# Mutating an antibody Fv against a Bacillus DUF4467 protein

The starting design is an antibody Fv modelled against a DUF4467 domain-containing protein from Bacillus. All structures and binding outcomes here are computed predictions, with no experimental measurement behind them.

Target: MRRVLGCMVISAVALMSGCSNTYDKEIDKIISLESVKIKDAKKDIDKVERDKTCIKVYEDGRLIELNYKIRKGDSVSAYYKNIKGNYKWVVDSVAKATVNLEGKPVYQENNCE

Starting design: VH: EVQLVESGGGVVQPGRSLRLSCAASGFTFSDSPMHWVRQAPGKGLEWVAVILPSNDFSYYADSVKGRFTISRDNSKSTLYLQMNNLRAEDTAVYYCAREVHIGTGPDGDHATFIAYWGQGTLVTVSS VL: QSVLTQPPSVSAAPGQKVTISCSGSSSNIGNNDVSWYQQLPGTAPKLLIYDDDERPSGIPDRFSGSKSGTSATLGITGLQTGDEADYYCGTKNSNGRGWVFGGGTKLTVL

Predicted starting complex, target first:
């Protein structure tokens, strides 16, 4: 699947809306939050780059999953739950209790392994 | 039942090192964020550090960054705090603490709190 | 100085009611649920209230919590001498990973 700029985007789960996808602002905020998290943890990267991150949005945006690399061969998964209009980082067990992570995301960008 | 038992406290001189341990039982240790929280004599609670489930990311209060290292061994259900370059202001009771998350609603409601505390281990940094 | 502000002490007679305030900001209480901790003399803290106003099993209903905006309140009615303790509010800090606590309130029951 390929990220497309413009009014139409195609995903494995659903057609992505084009010009400003429904989750664009939320994803940028979450990328910023996760970048602070990784910088504070002093890993070998100091920010999370959206174009290098597998991003999956579940169930009308109830949960957003990030998967990115911090070191050659090392992957990080992070989950952000929509709590009353604000996305907050949650542990894996809350993410699994919130949505079916084995289901198809409603929006996905970048190559997801 | 959940149990958290700290050990490793003692009297040490400034500049020296000490390693605290917390033996955990009664829950799935690898699934919980685990914390150290300290309390200087006659003072309030001060958060020190956390280690997250998965990936073992760790974060620190500014007062201990670069000197303290939180870690864990999931196979032994044991949390650690390595304290280097100790200072007089690090004198405190150190509590091992388990953070719990609950929330199942479609509205995204979820609560986060420190449900369980150990009884603490005293660290005294004195010349 | 504590990020969350509590009065240093409160007191009342047995059978009376007290409230303990906890004042923070939008970056902590305003965006995160509040929990309260009771520390009896010489003991570890114990969870008293979570999710702003929920009581864990075993906590009597004379303990109550509330939150409005960036402030939280612990209420204790029917005071007993065994309630004499330090009380702390706590919440996630602005990055959502660590904790901040109030400076604590010493409750004296006269």
């Amino acid at each position: 699947m390929r990220r497309v700029l413009g009014c139409m985007v195609i995903s494995a789960v659903a057609l992505m809306s084009g010009c400003s996808n429904t989750y664009d602002k939320e994803i940028d905020k979450i990328i910023s939050l996760e970048s602070v998290k990784i910088k504070d943890a002093k890993k070998d990267i100091d920010k999370v780059e959206r174009d290098k991150t597998c991003i999956k949005v579940y169930e009308d945006g109830r949960l957003i999953e990030l998967n990115y690399k911090i070191r050659k061969g090392d992957s990080v998964s992070a989950y952000y739950k929509n709590i009353k209009g604000n996305y907050k980082w949650v542990v894996d067990s809350v993410a699994k209790a919130t949505v079916n992570l084995e289901g198809k995301p409603v929006y996905q960008e970048n190559n997801c392994e | 039942e959940v149990q958290l038992v700290e050990s490793g406290g003692g009297v040490v001189q400034p500049g020296r090192s000490l390693r605290l341990s917390c033996a955990a039982s009664g829950f799935t240790f690898s699934d919980s964020p685990m914390h150290w929280v300290r309390q200087a004599p006659g003072k309030g609670l001060e958060w020190v550090a956390v280690i997250l489930p998965s990936n073992d990311f760790s974060y620190y209060a500014d007062s201990v960054k670069g000197r303290f290292t939180i870690s864990r061994d999931n196979s032994k259900s044991t949390l650690y705090l390595q304290m280097n370059n100790l200072r007089a202001e690090d004198t405190a009771v150190y509590y091992c603490a388990r953070e719990v998350h609950i929330g199942t609603g479609p509205d995204g409601d979820h609560a986060t709190f420190i449900a369980y505390w150990g009884q603490g281990t005293l660290v005294t940094v004195s010349s | 100085q504590s990020v969350l502000t509590q009065p240093p002490s409160v007191s009342a007679a047995p059978g009376q009611k007290v409230t303990i305030s906890c004042s923070g900001s939008s970056s902590n209480i305003g965006n995160n649920d509040v929990s309260w901790y009771q520390q009896l003399p010489g003991t570890a803290p114990k969870l008293l209230i979570y999710d702003d106003d929920e009581r864990p099993s075993g906590i009597p209903d004379r303990f109550s919590g509330s939150k409005s905006g960036t402030s939280a309140t612990l209420g204790i009615t029917g005071l007993q001498t065994g309630d004499e303790a330090d009380y702390y509010c706590g919440t996630k800090n602005s990055n959502g990973r660590g904790w901040v606590f109030g400076g604590g309130t010493k409750l004296t029951v006269l």

Binder residues carry H: for the heavy chain or L: for the light chain, and target residues have no prefix. Numbering runs sequentially along each chain rather than following an antibody scheme.

CDR-H2 lies against a target helix. H:F57 rests on K37, I38 and A41 and reaches nearby K43 and V76, while H:Y59 covers K37, D40 and A41 and hydrogen-bonds to the K37 backbone. Along the target's 89–92 stretch, H:L52 meets W89, H:S54 hydrogen-bonds to D92, and H:P33, H:P53 and H:H101 gather around V91.

In CDR-H3, H:H110 sits against I83 and V90, the backbones of H:P106 and H:D109 bond to R62 and K81 respectively, and H:D109 forms a salt bridge with K84. The light chain adds a hydrogen bond from the L:N31 backbone to K88, and L:R97 lies along K37 and pairs with D40.

## CDR-H3 and the CDR-H2 face

Trial 1 makes H:T104V, at a CDR-H3 threonine with no lasting target contact. It ranks worse, and the start remains the running best. The variant cannot be placed reliably on the target, and the contacts do not explain the loss.

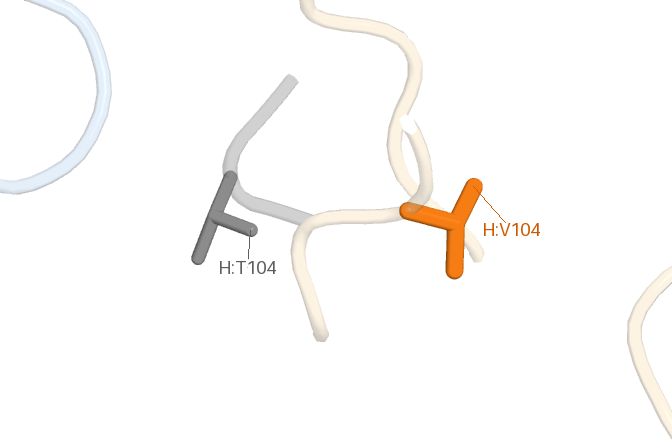
H:T104V laid onto the earlier pose, with the old side chain gray and the new one orange; target residues, blue in close-ups, are too distant to be drawn here. In every panel, a dashed line is a polar contact in that particular model; the text goes by what most predictions agree on, which may be fewer bonds.

Trial 2 makes H:S58A in CDR-H2, where the serine only grazes D40 and A41. The variant ranks better and becomes the running best. Alanine grazes the same residues, so no new contact accounts for the gain. It may help the strand that carries H:F57 and H:Y59 to settle.

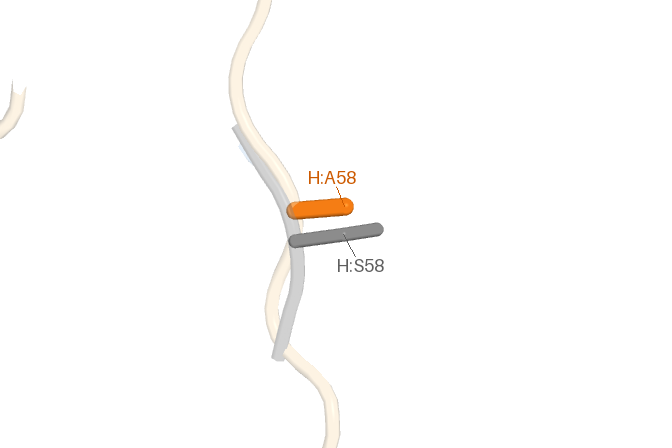
H:S58A, with no target residue near enough to draw.

Trial 3 makes H:N55Y in the same loop, replacing an asparagine in faint contact with K43, V76 and S77. This ranks better and is carried forward. The tyrosine lies against S75 and V76 and hydrogen-bonds to the backbones of S75 and S77, while its own backbone bonds to K43. A ring with a polar tip probably reaches this target strand more fully than the short amide does.

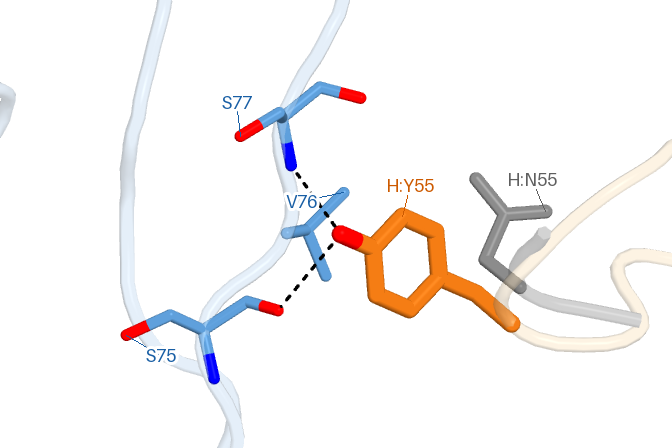
H:N55Y beside target S75, V76 and S77.

## Around W89, V91 and the helix

Trial 4 makes H:P53N, at a CDR-H2 proline that brushes W89 and V91 in the running best. It ranks far worse and is dropped. No dependable binding arrangement emerges. With so little direct contact to lose, the likelier cost is the restraint that proline places on the loop backbone.

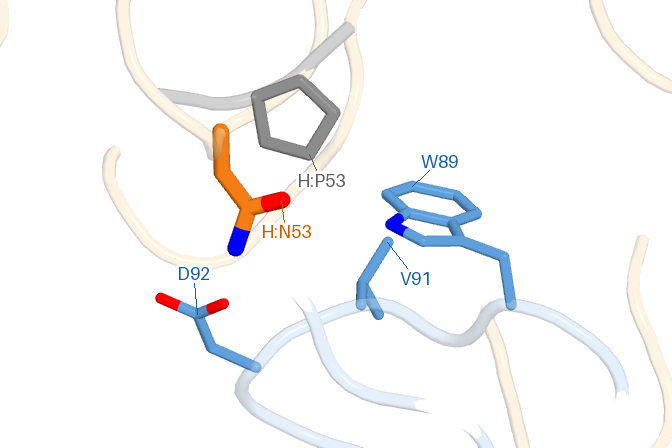
H:P53N with target W89, V91 and D92.

Trial 5 combines H:P53Y/H:F57V/L:N31D. The proline lightly touches W89 and V91, the phenylalanine spans the helix, K43 and V76, and the CDR-L1 asparagine bonds to K88 through its backbone. The combination ranks far worse, and its position on the target is uncertain. Losing the proline again and shrinking a broadly engaged ring are both plausible causes, but their effects cannot be separated from that of the added light-chain charge.

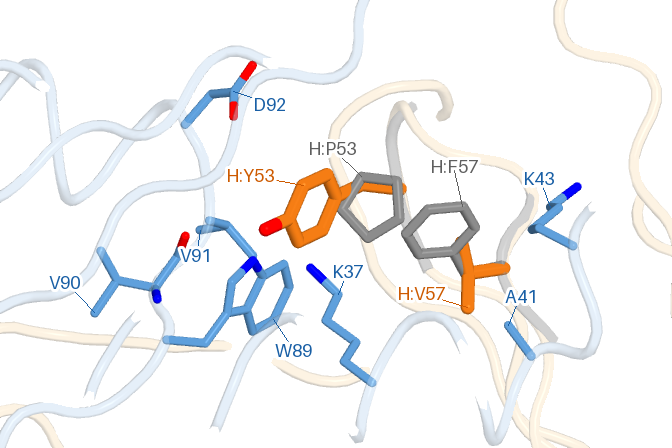
H:P53Y/H:F57V laid onto the earlier pose, with target K37, A41, K43 and W89 through D92.

Trial 6 makes H:P33F in CDR-H1, where the proline rests against V91. It ranks far worse than the running best and gives no trustworthy model of the complex. Both side chains are nonpolar, which suggests that the trouble is excess bulk beside V91 or a change in backbone shape.

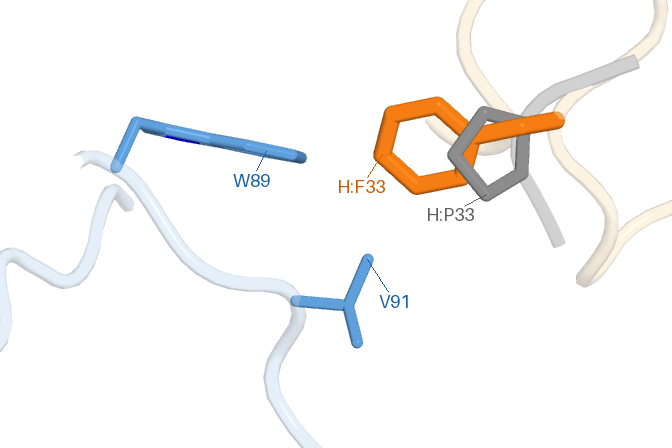
H:P33F with target W89 and V91.

Trial 7 combines H:Y59S/H:H101I/H:G108Y. The tyrosine lies on the helix and bonds to the K37 backbone, the histidine contacts W89 and V91, and the CDR-H3 glycine skims K81. The variant ranks far worse, with a placement too uncertain for contacts to be read. Serine lacks tyrosine's reach, isoleucine has no polar group, and replacing glycine restricts the backbone, so any of the three could contribute.

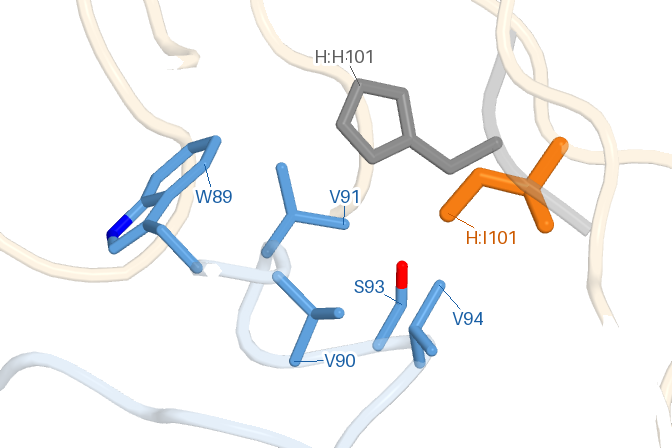
H:H101I with target W89, V90, V91, S93 and V94.

## Along the target's strands and loops

Trial 8 combines H:D31E/H:Y55W/L:N32R. The CDR-H1 aspartate just reaches V91, the tyrosine engages K43 and the S75–S77 strand, and the CDR-L1 asparagine grazes K88. The set ranks far worse and yields no reliable pose. Tryptophan may fit the strand poorly, or arginine may be repelled by K88, but neither is tested alone.

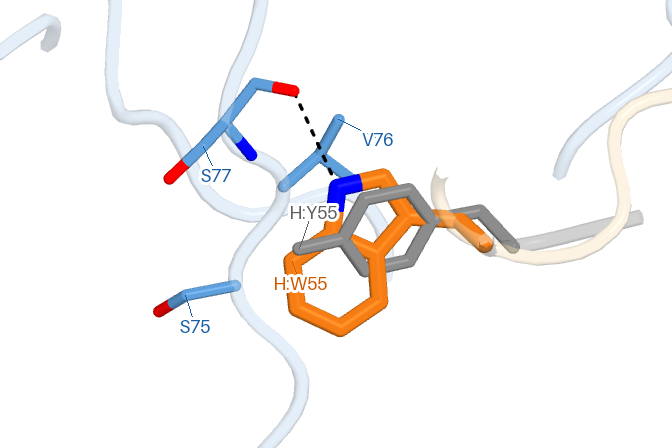
H:Y55W beside target S75, V76 and S77.

Trial 9 makes H:H110I in CDR-H3, where histidine contacts I83 and V90. It ranks about the same and is not kept. Isoleucine preserves those contacts and adds K81. Nearby, the H:G105 backbone bonds to K81, H:P106 leans on R62, and H:D107 forms a salt bridge with R62, while L:N31 loses its bond to K88. The site appears to accept a purely nonpolar side chain, though the added contacts bring no net predicted benefit.

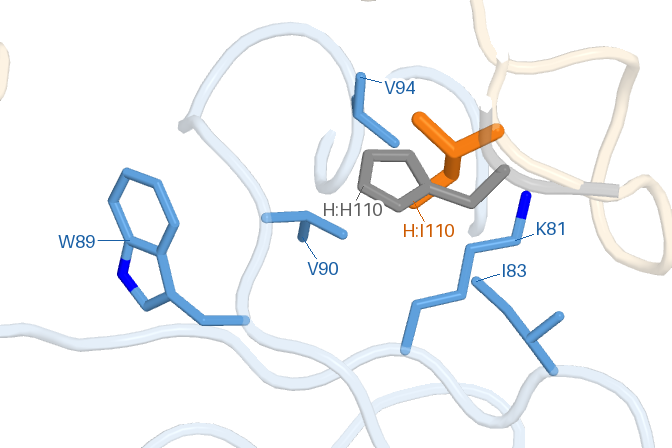
H:H110I with target K81, I83, W89, V90 and V94.

Trial 10 makes H:S54H in CDR-H2, where the serine now has only marginal contact with D92. The ranking is essentially unchanged, so serine stays. Histidine does form a hydrogen bond to D92. Such a bond may gain little over the bonds that both partners could make with water.

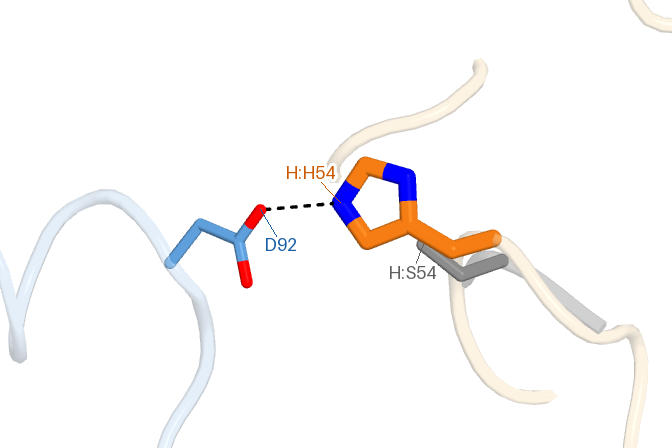
H:S54H beside target D92.

Trial 11 combines H:Y55N/H:H101Y/H:H110D. The old residues respectively engage K43 and S75–S77, W89 and V91, and I83 and V90. The result ranks far worse, and no clear binding mode is found. The reversion at H:55 undoes an earlier gain, and aspartate puts a charge beside nonpolar residues. Either may contribute, as may the larger ring at H:101.

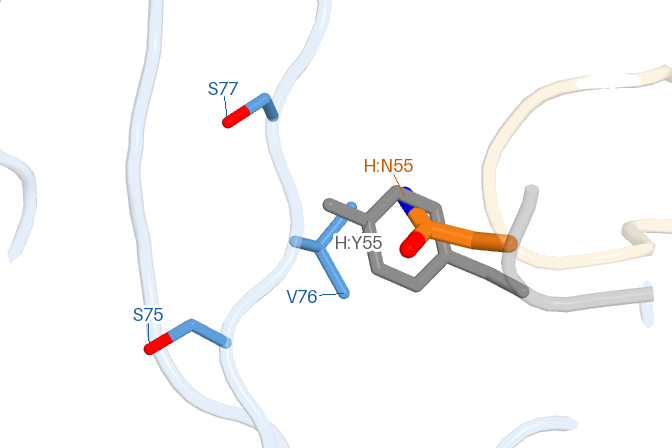
H:Y55N beside target S75, V76 and S77.

Trial 12 makes H:H101Q, replacing the CDR-H3 histidine that lies against W89 and V91. It ranks better and joins H:S58A and H:N55Y in the running best. Glutamine stays against V91 and hydrogen-bonds to its backbone, and elsewhere H:Y55 gains a bond to R71. The flexible amide probably reaches a backbone group that the rigid ring cannot, making up for the lost W89 contact.

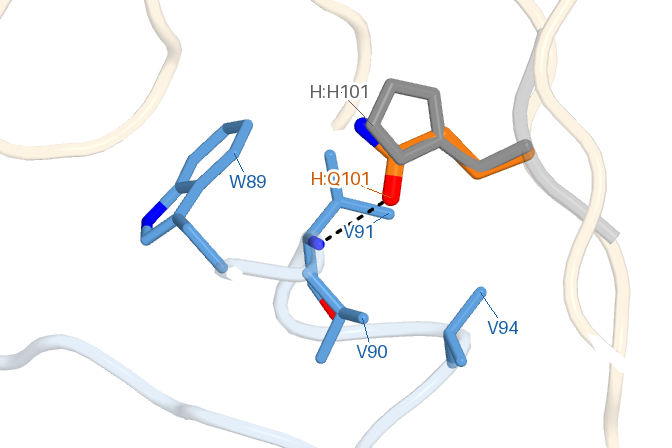
H:H101Q with target W89, V90, V91 and V94.

## From K88 and R62 to the helix

Trial 13 combines H:D56G/H:H110Y/L:R97F. The CDR-H2 aspartate has no persistent target contact, and the histidine touches I83, V90 and V94. The CDR-L3 arginine lies along K37 and forms a salt bridge with D40. Together the mutations rank better, and all three are carried forward.

H:G56 lightly touches K43, H:Y110 rests on I83 and K88, and L:F97 contacts K37 and W89. H:P33 also picks up W89. H:Y55 gives up its R71 bond and its packing against K43 and I70, and recovers hydrogen bonds to K43 and the S77 backbone. The new rings may suit the nonpolar stems of the lysines, and glycine may ease the CDR-H2 turn, but the credit belongs to the set.

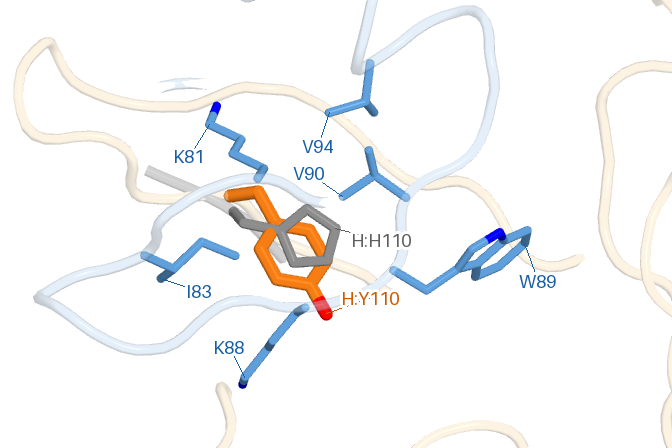
H:H110Y with target K81, I83, K88, W89, V90 and V94.

Trial 14 makes H:P106L in CDR-H3, where the proline skims R62. It ranks about level with the running best, which keeps its proline. Leucine touches R62 just as lightly, and H:D31 gains contact with V91. This proline seems less important to the interface than those at H:33 and H:53.

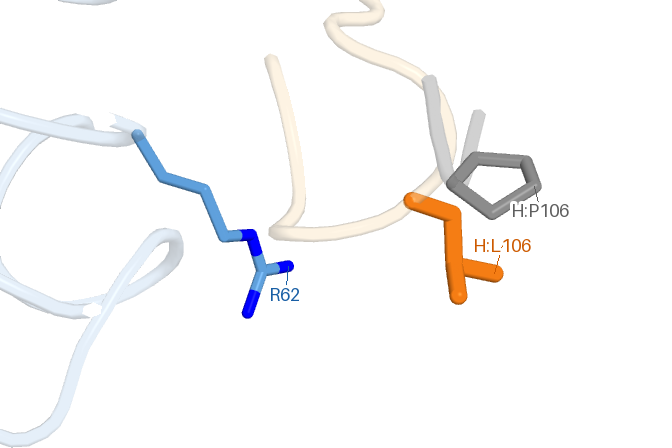
H:P106L beside target R62.

Trial 15 makes H:Y55H. The tyrosine rests on V76, bonds to the S77 backbone, and uses its own backbone to bond to K43. The two designs rank about the same, and tyrosine is retained. Histidine keeps the K43 and V76 interactions and hydrogen-bonds to D74 and the S75 backbone. A smaller polar ring apparently does the same job with different partners.

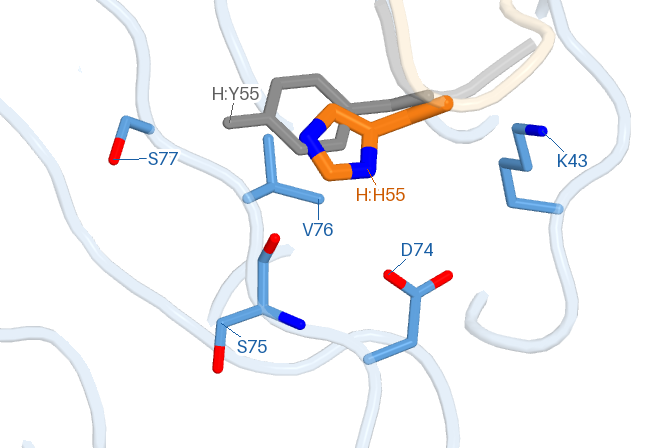
H:Y55H with target K43, D74, S75, V76 and S77.

Trial 16 makes H:F57W, at the CDR-H2 phenylalanine that contacts K37, I38, A41, K43 and V76. It ranks worse and is dropped. Tryptophan stays in the site but trades K43 for I70. H:Y55 loses its bond to K43, and H:Y59 shifts its packing from D40 and A41 to K37, while the H:P106 backbone gains a bond to R62. The larger ring probably fits at the expense of its neighbours.

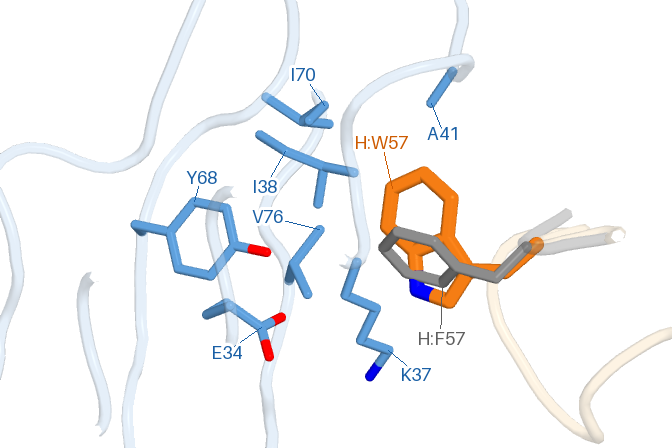
H:F57W with target E34, K37, I38, A41, Y68, I70 and V76.

## The whole interface

The overall best is the design from trial 13, carrying H:N55Y/H:D56G/H:S58A/H:H101Q/H:H110Y/L:R97F. It ranks far better than the start, and its interface is predicted with confidence.

Final design: VH: EVQLVESGGGVVQPGRSLRLSCAASGFTFSDSPMHWVRQAPGKGLEWVAVILPSYGFAYYADSVKGRFTISRDNSKSTLYLQMNNLRAEDTAVYYCAREVQIGTGPDGDYATFIAYWGQGTLVTVSS VL: QSVLTQPPSVSAAPGQKVTISCSGSSSNIGNNDVSWYQQLPGTAPKLLIYDDDERPSGIPDRFSGSKSGTSATLGITGLQTGDEADYYCGTKNSNGFGWVFGGGTKLTVL

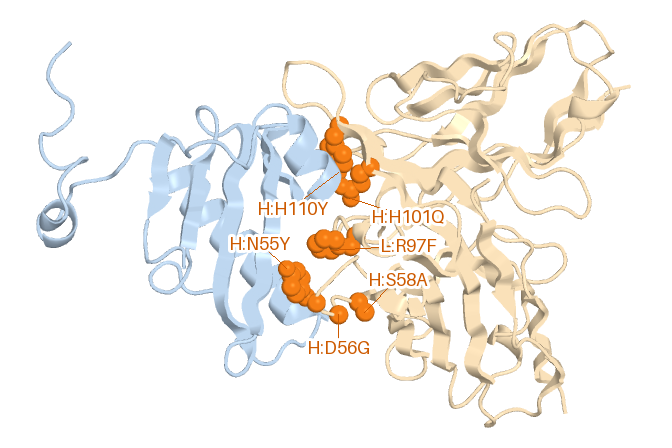
The final complex, with the target pale blue, the binder pale orange, and side chains that differ from the start as orange spheres.

The predictions favor an aromatic CDR-H2 face against the K37–A41 helix and the S75–S77 strand. That means phenylalanine at H:57, a ring that can hydrogen-bond at H:55 (tyrosine or histidine), and alanine over serine at H:58. H:Y59 also holds the helix in the models, although it is never mutated alone.

Around W89 and V91, they favor prolines at H:33 and H:53 and a glutamine at H:101 that reaches the target backbone, with H:L52 remaining against W89. Histidine and isoleucine fare alike at H:110. Tyrosine there, phenylalanine at L:97 and glycine at H:56 are supported as a group, even at the cost of the D40 salt bridge.

The single mutations to avoid, by these predictions, are H:P33F, H:P53N, H:F57W and H:T104V, the last despite its distance from the target. Shrinking H:57 or H:59 and placing an acid at H:110 are suspect only from combined trials. Overall, the models favor side chains that fit the nonpolar patches and reach the target's backbone without disturbing their neighbours.